Student: The target is the CRAL-TRIO domain of Arabidopsis thaliana Patellin-2: EDLEGSEFEKLVFTHGVDKQGHVVIYSSYGEFQNKEIFSDKEKLSKFLKWRIQFQEKCVRSLDFSPEAKSSFVFVSDFRNAPGLGQRALWQFIKRAVKQFEDNYPEFVAKELFINVPWWYIPYYKTFGSIITSPRTRSKMVLSGPSKSAETIFKYVAPEVVPVKYGGLSKDSP

The starting minibinder is: SEEEFEDFLVRYVRYAMRRKDSPSRFKKEMGGDPAAVARHRIRMTRLYPSGKDEEIVERVLERLR

Structure prediction before any mutation:
Amino acid sequence: EDLEGSEFEKLVFTHGVDKQGHVVIYSSYGEFQNKEIFSDKEKLSKFLKWRIQFQEKCVRSLDFSPEAKSSFVFVSDFRNAPGLGQRALWQFIKRAVKQFEDNYPEFVAKELFINVPWWYIPYYKTFGSIITSPRTRSKMVLSGPSKSAETIFKYVAPEVVPVKYGGLSKDSP
Amino acid sequence: SEEEFEDFLVRYVRYAMRRKDSPSRFKKEMGGDPAAVARHRIRMTRLYPSGKDEEIVERVLERLR
Repeated sequence: EDLEGSEFEKLVFTHGVDKQGHVVIYSSYGEFQNKEIFSDKEKLSKFLKWRIQFQEKCVRSLDFSPEAKSSFVFVSDFRNAPGLGQRALWQFIKRAVKQFEDNYPEFVAKELFINVPWWYIPYYKTFGSIITSPRTRSKMVLSGPSKSAETIFKYVAPEVVPVKYGGLSKDSP
Repeated sequence: SEEEFEDFLVRYVRYAMRRKDSPSRFKKEMGGDPAAVARHRIRMTRLYPSGKDEEIVERVLERLR
């Protein structure tokens, strides 16, 4: 059940901390299409299980002291994401949102969605309000391709942001 | 190691119990019950055989008193 773990590590990784000290987690949803994760329900379920285990590792690394940050900043890259007509994409989003709202709501400081195609926005505003809580939505920022780096830099210093996303830090995965 | 995981659980359960602003669904389901919170975290990590879950929970609860 761990055979695809290394493949998934290229899609989701931690890198640096934001300006306030929150660990930053980057996810590349465009690469999911290249790995055909959306085309196979079994592979999608394996990824979701792996994603939870990844999150648990991140949580285990926190010390939970009063002076430490116990939440994360998420940067989710939608470049090359599948089109809205793919039913599997919506099932994945619905399952992922539910998993995080049920199990990790206190661990989200901010969610930055970058490289979001313009045609995603109306659907997010419509279906996002149905499947997310107001508290979760208040922590979300959506940005199109031209504003993505600027958006990240509001929260994460450019020196820490991977070069892939317009920063100065050498990309790890 | 099992010892490091137990230390983490004690830290996490203490943190979870003192929080007042957790999302309502998660808090309502756990009800402020330290054992339920600990079991939930163990289930999410799946690091130990299920037969050890209650032993770990009991040790964690003892350290929280």

Tutor: All structures and binding effects here are computed, not measured.

Student: Binder Phe8 rests against target Val59, Arg60 and Phe64, while binder Arg18 grazes target Phe64 and Pro66. Suppose F8Y/R18M were introduced. What would happen to binding?

Tutor: It would probably weaken, so the start remains the baseline. Tyr8 keeps the same neighbours, and Met18 makes no lasting contact. The added hydroxyl may suit this greasy patch poorly, though either substitution could be responsible.

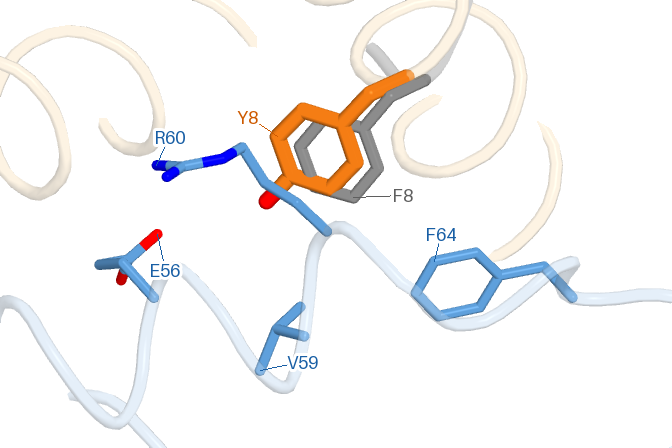
F8Y (old side chain gray, new orange) with target Glu56, Val59, Arg60 and Phe64 (blue). The close-ups each come from a single predicted structure, whose polar contacts are dashed; some don't hold up in repeat predictions, and the text doesn't count them.

Student: In binder helix 3, Met44 meets target Glu56, Asn103 and Tyr104, and Thr45 brushes Glu56. Is the effect of M44I/T45S on affinity enhancing, neutral or detrimental?

Tutor: Neutral, as predicted, so the baseline stays. Ile44 loses Tyr104, while Ser45 hydrogen-bonds to Glu56, perhaps compensating.

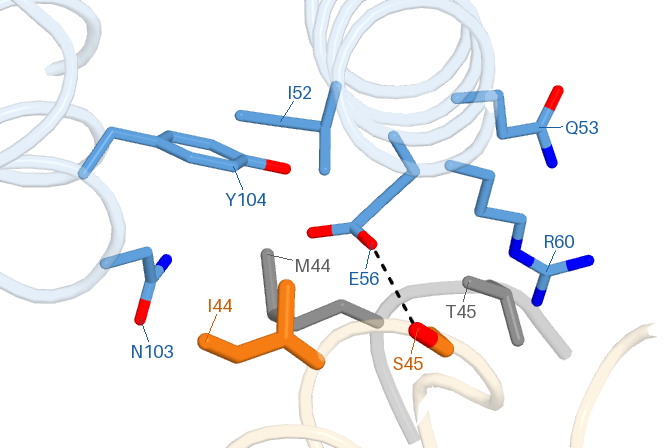
M44I/T45S with target Ile52, Gln53, Glu56, Arg60, Asn103 and Tyr104.

Student: Binder Tyr15 contacts target Phe64 and Ser70, and binder Arg41 forms a salt bridge with target Glu56. Is Y15M/R41E affinity-enhancing, affinity-reducing or neutral?

Tutor: Likely affinity-reducing. Met15 adds target Phe107, but Glu41 puts a negative charge beside Glu56, plausibly turning attraction into repulsion.

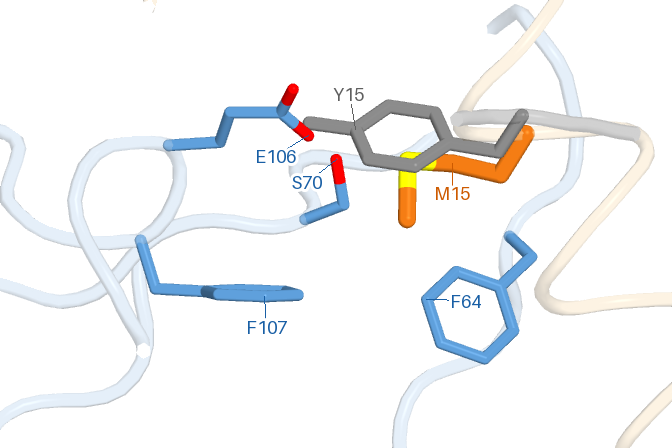
Y15M with target Phe64, Ser70, Glu106 and Phe107.

Student: Suppose Y15W/R46G replaced that same tyrosine and binder Arg46, a loop residue skimming target Gln53. What would happen?

Tutor: Binding would likely improve, and this mutant becomes the baseline. Trp15 keeps target Phe64 and Ser70 and adds Glu106 and Phe107, while Gly46 has no stable contact. The larger ring probably covers more surface, although its effect is not isolated.

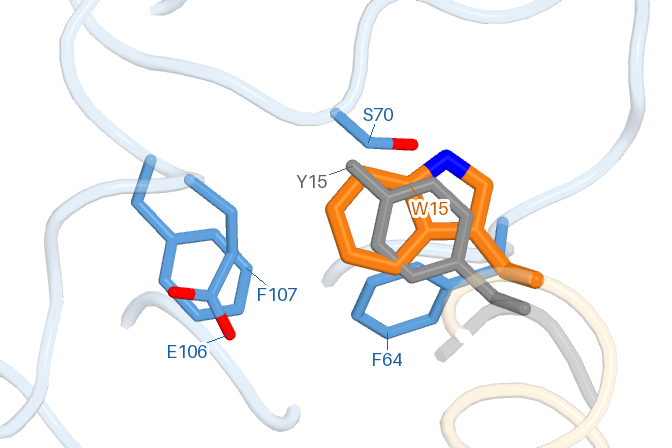
Y15W with target Phe64, Ser70, Glu106 and Phe107.

Student: Binder Arg41 now bonds to target Asn103's backbone as well as Glu56, and Arg18 still only grazes the target. How would you classify the effect of R18M/R41Q?

Tutor: Strongly detrimental in the prediction, with no reliable bound arrangement to inspect. Uncharged glutamine cannot keep the salt bridge, which may contribute.

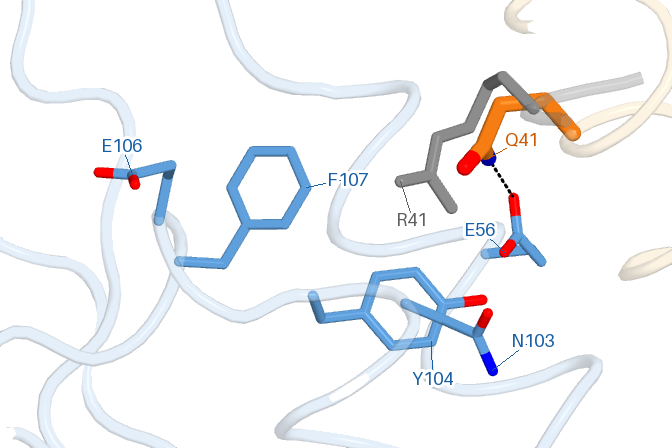
R41Q with target Glu56, Asn103, Tyr104, Glu106 and Phe107.

Student: Y12R/R41M changes that arginine along with binder Tyr12, which lies against target Phe64 and Phe107. Which class is this mutant?

Tutor: Sharply affinity-reducing, by computation. Its placement is uncertain, but losing both aromatic packing and a charge pair is a plausible cause.

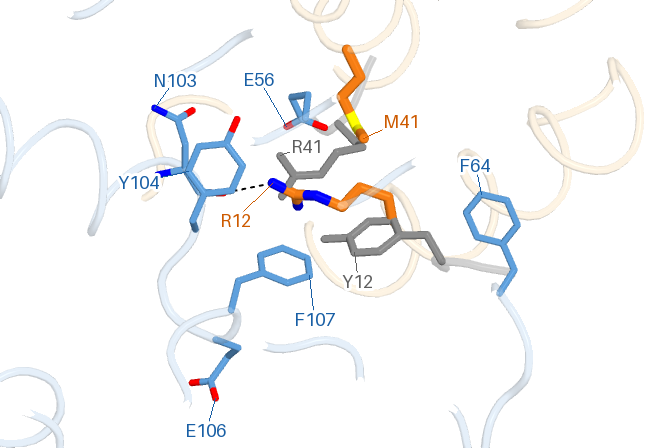
Y12R/R41M with target Glu56, Phe64, Asn103, Tyr104, Glu106 and Phe107.

Student: Binder Asp21, in a loop, has no steady partner, while binder Met44 meets target Glu56, Asn103 and Tyr104. What would D21W/M44N do?

Tutor: Binding would probably weaken greatly, and no dependable complex emerges. Short, polar asparagine may fail to supply the packing of methionine or isoleucine, though Trp21 could also matter.

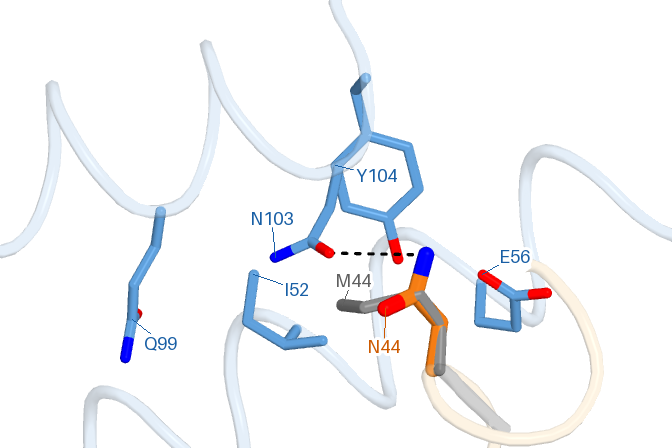
M44N with target Ile52, Glu56, Gln99, Asn103 and Tyr104.

Student: Binder His40 hydrogen-bonds to target Asn103. Binder Thr45 touches target Glu56 and bonds through its backbone to target Gln53. Is H40R/T45Y enhancing, neutral or detrimental?

Tutor: Predicted to be slightly detrimental. Arg40 still touches Asn103, bonds to target Asp102's backbone and pairs with target Glu106. Tyr45 hydrogen-bonds to target Arg60. These contacts do not explain the dip.

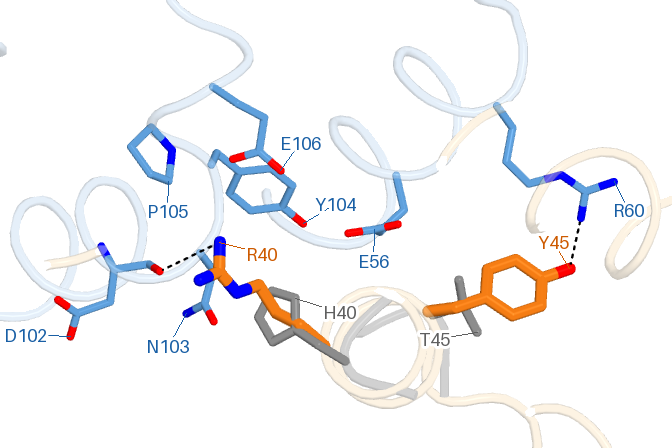
H40R/T45Y with target Glu56, Arg60, Asp102, Asn103 and Glu106.

Student: Binder Trp15 spans target Phe64, Ser70, Glu106 and Phe107. How would you classify W15Y/H40R, which also replaces the histidine bonded to Asn103?

Tutor: Probably affinity-reducing. Arg40 bonds to target Asn103 and the Asp102 backbone, but Tyr15 loses Glu106 and Phe107. That fits a preference for the larger ring, without clearing Arg40.

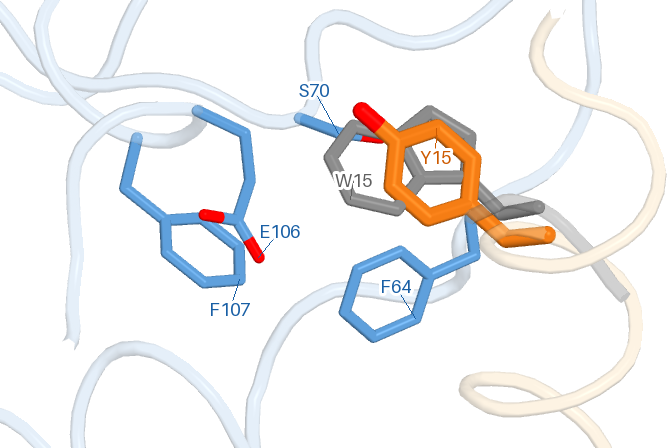
W15Y with target Phe64, Ser70, Glu106 and Phe107.

Student: Binder Phe8 sits against target Val59, Arg60 and Phe64, while binder Arg25 currently lacks a firm contact. Suppose F8D/R25K were introduced?

Tutor: Binding would likely fall steeply. There is no trustworthy pose, but putting a carboxylate against a hydrophobic patch seems costlier than exchanging two positive residues.

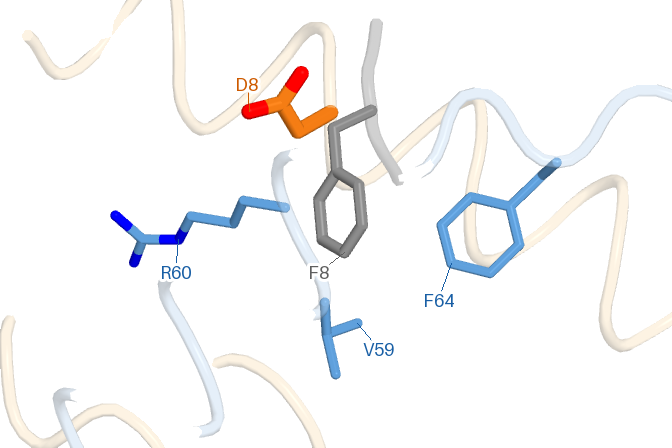
F8D with target Val59, Arg60 and Phe64.

Student: Binder Arg11 bonds to the target backbone at Leu62 and Asp63 and touches Phe64. Binder Arg41 holds target Glu56 and Asn103. What is the effect of R11Y/R41K?

Tutor: Expected to be severely detrimental, with the binder's position unresolved. Lysine retains the charge, but neither replacement offers arginine's spread of hydrogen-bond donors, which may matter at either site.

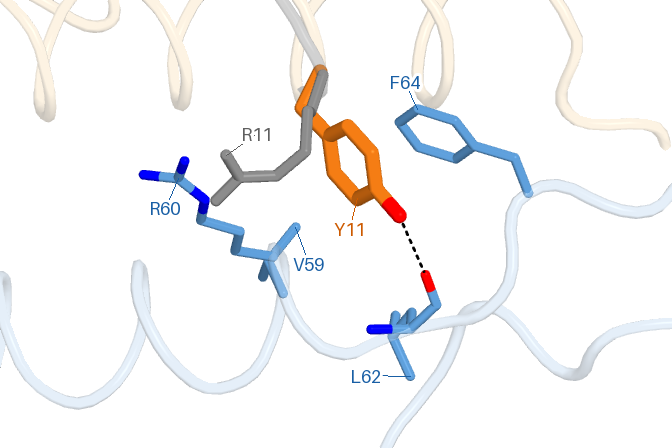
R11Y, with the old binder overlaid on the new pose, beside target Val59, Arg60, Leu62 and Phe64.

Student: R19Y/R41H alters the same Arg41 and binder Arg19, a loop residue just reaching target Glu106. Affinity-enhancing, affinity-reducing or neutral?

Tutor: Strongly affinity-reducing as modelled, again without a convincing complex. Histidine is shorter and mostly uncharged, so it probably cannot maintain the Glu56 bridge. Tyr19's share is unknown.

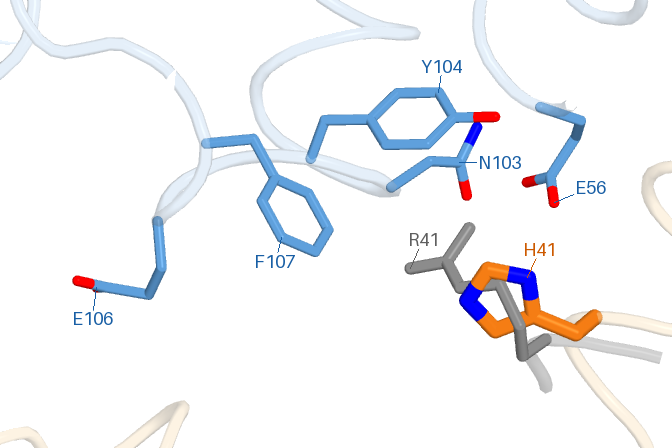
R41H with target Glu56, Asn103, Tyr104, Glu106 and Phe107.

Student: Glu29, in binder helix 2, has no regular partner, while binder Thr45 contacts target Gln53 and Glu56. What would E29R/T45S do?

Tutor: It would likely improve binding, and both substitutions join the baseline. Arg29 lies against target Asp102 and bonds to its backbone, while Ser45 only brushes target Gln53, Glu56 and Arg60. A positive side chain plausibly suits Asp102's surroundings better, though serine may contribute.

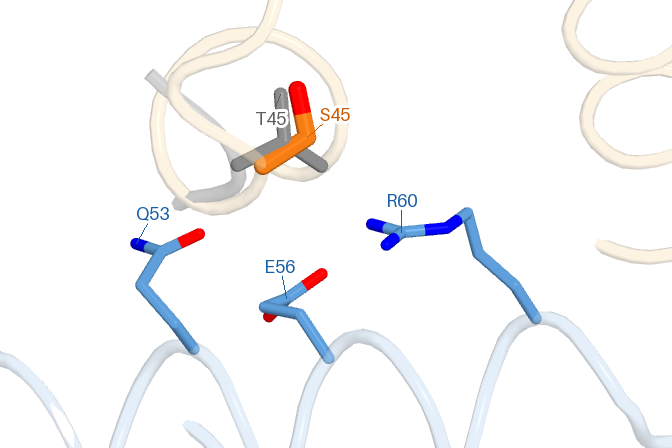
T45S with target Gln53, Glu56 and Arg60.

Student: Binder Phe8 still covers target Val59, Arg60 and Phe64. Binder Met44 contacts target Glu56, Asn103 and Tyr104, with a backbone bond to Gln53. How would you classify the effect of F8I/M44H?

Tutor: Very detrimental, the prediction suggests, leaving no credible placement. Isoleucine may cover less than the ring did, and histidine may fit poorly where a nonpolar chain sat.

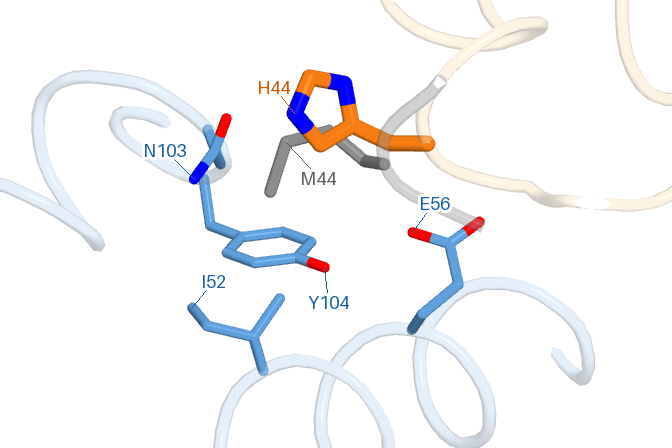
M44H with target Ile52, Glu56, Asn103 and Tyr104.

Student: Binder Val37 and Gly51, in helices 3 and 4, make no sustained target contact. Which class is the V37Y/G51E mutant?

Tutor: Predicted to be affinity-enhancing, so it becomes the baseline. Neither new residue engages the target steadily, so direct contacts do not explain it. Elsewhere, binder Asp21 gains a salt bridge to target Arg135, though some like charges also draw close. Replacing glycine might stabilize helix 4.

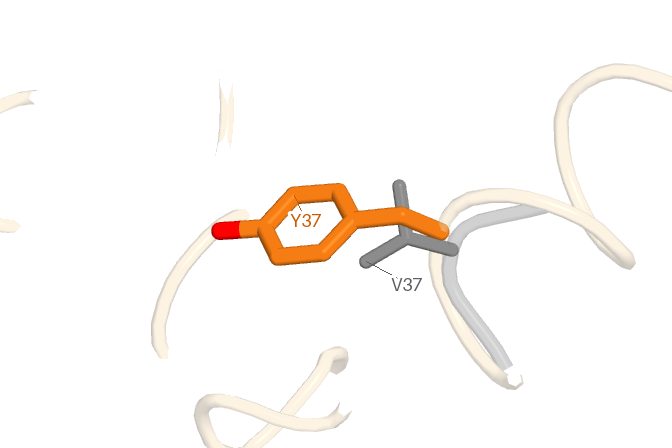
V37Y, with no target residue near enough to draw.

Student: Besides that bridge, Asp21 sits near negatively charged target Glu106, and binder Phe26 rests on target Pro105. Suppose D21Y/F26T were introduced?

Tutor: Binding would probably be much weaker. Tyr21 has no stable partner, and Thr26 trades Pro105 for packing and a hydrogen bond with Glu106. That may not repay the lost bridge and ring contact.

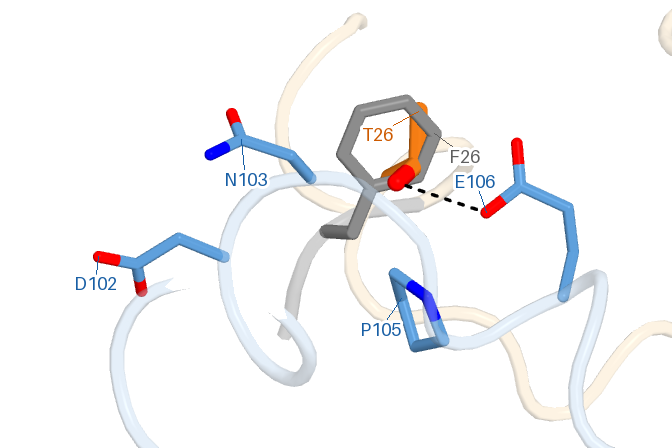
F26T with target Asp102, Asn103, Pro105 and Glu106.

Student: Which design ranks highest overall?

Tutor: The one carrying Y15W/E29R/V37Y/T45S/R46G/G51E, predicted to bind far better than the start, with a confidently modelled interface: SEEEFEDFLVRYVRWAMRRKDSPSRFKKRMGGDPAAYARHRIRMSGLYPSEKDEEIVERVLERLR

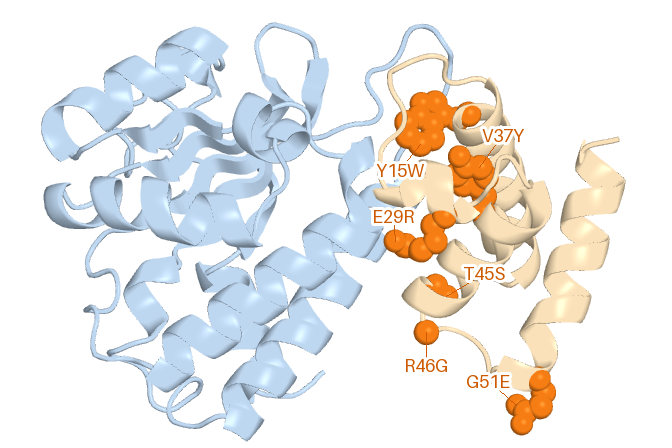
The final complex, with the target pale blue, the binder pale orange and side chains that differ from the start as orange spheres.

Student: What does this target want from a binder?

Tutor: The predictions favor an aromatic face on binder helix 1, with Phe5, Phe8, Tyr12 and Trp15 covering target Val59, Arg60, Phe64 and Phe107. They also favor nonpolar packing from binder Phe26 on target Pro105, and from binder Met44 near target Asn103 and Tyr104.

Around these, they favor binder Arg41 paired with target Glu56, binder His40 bonded to target Asn103, binder Asp21 facing target Arg135, and arginines at binder positions 11 and 29 reaching the target's backbone.

They argue against replacing binder Arg41 or Phe8, putting polar residues at 44, or shrinking the rings at 15 and 26. Since the substitutions come in pairs, each single-position preference remains an inference.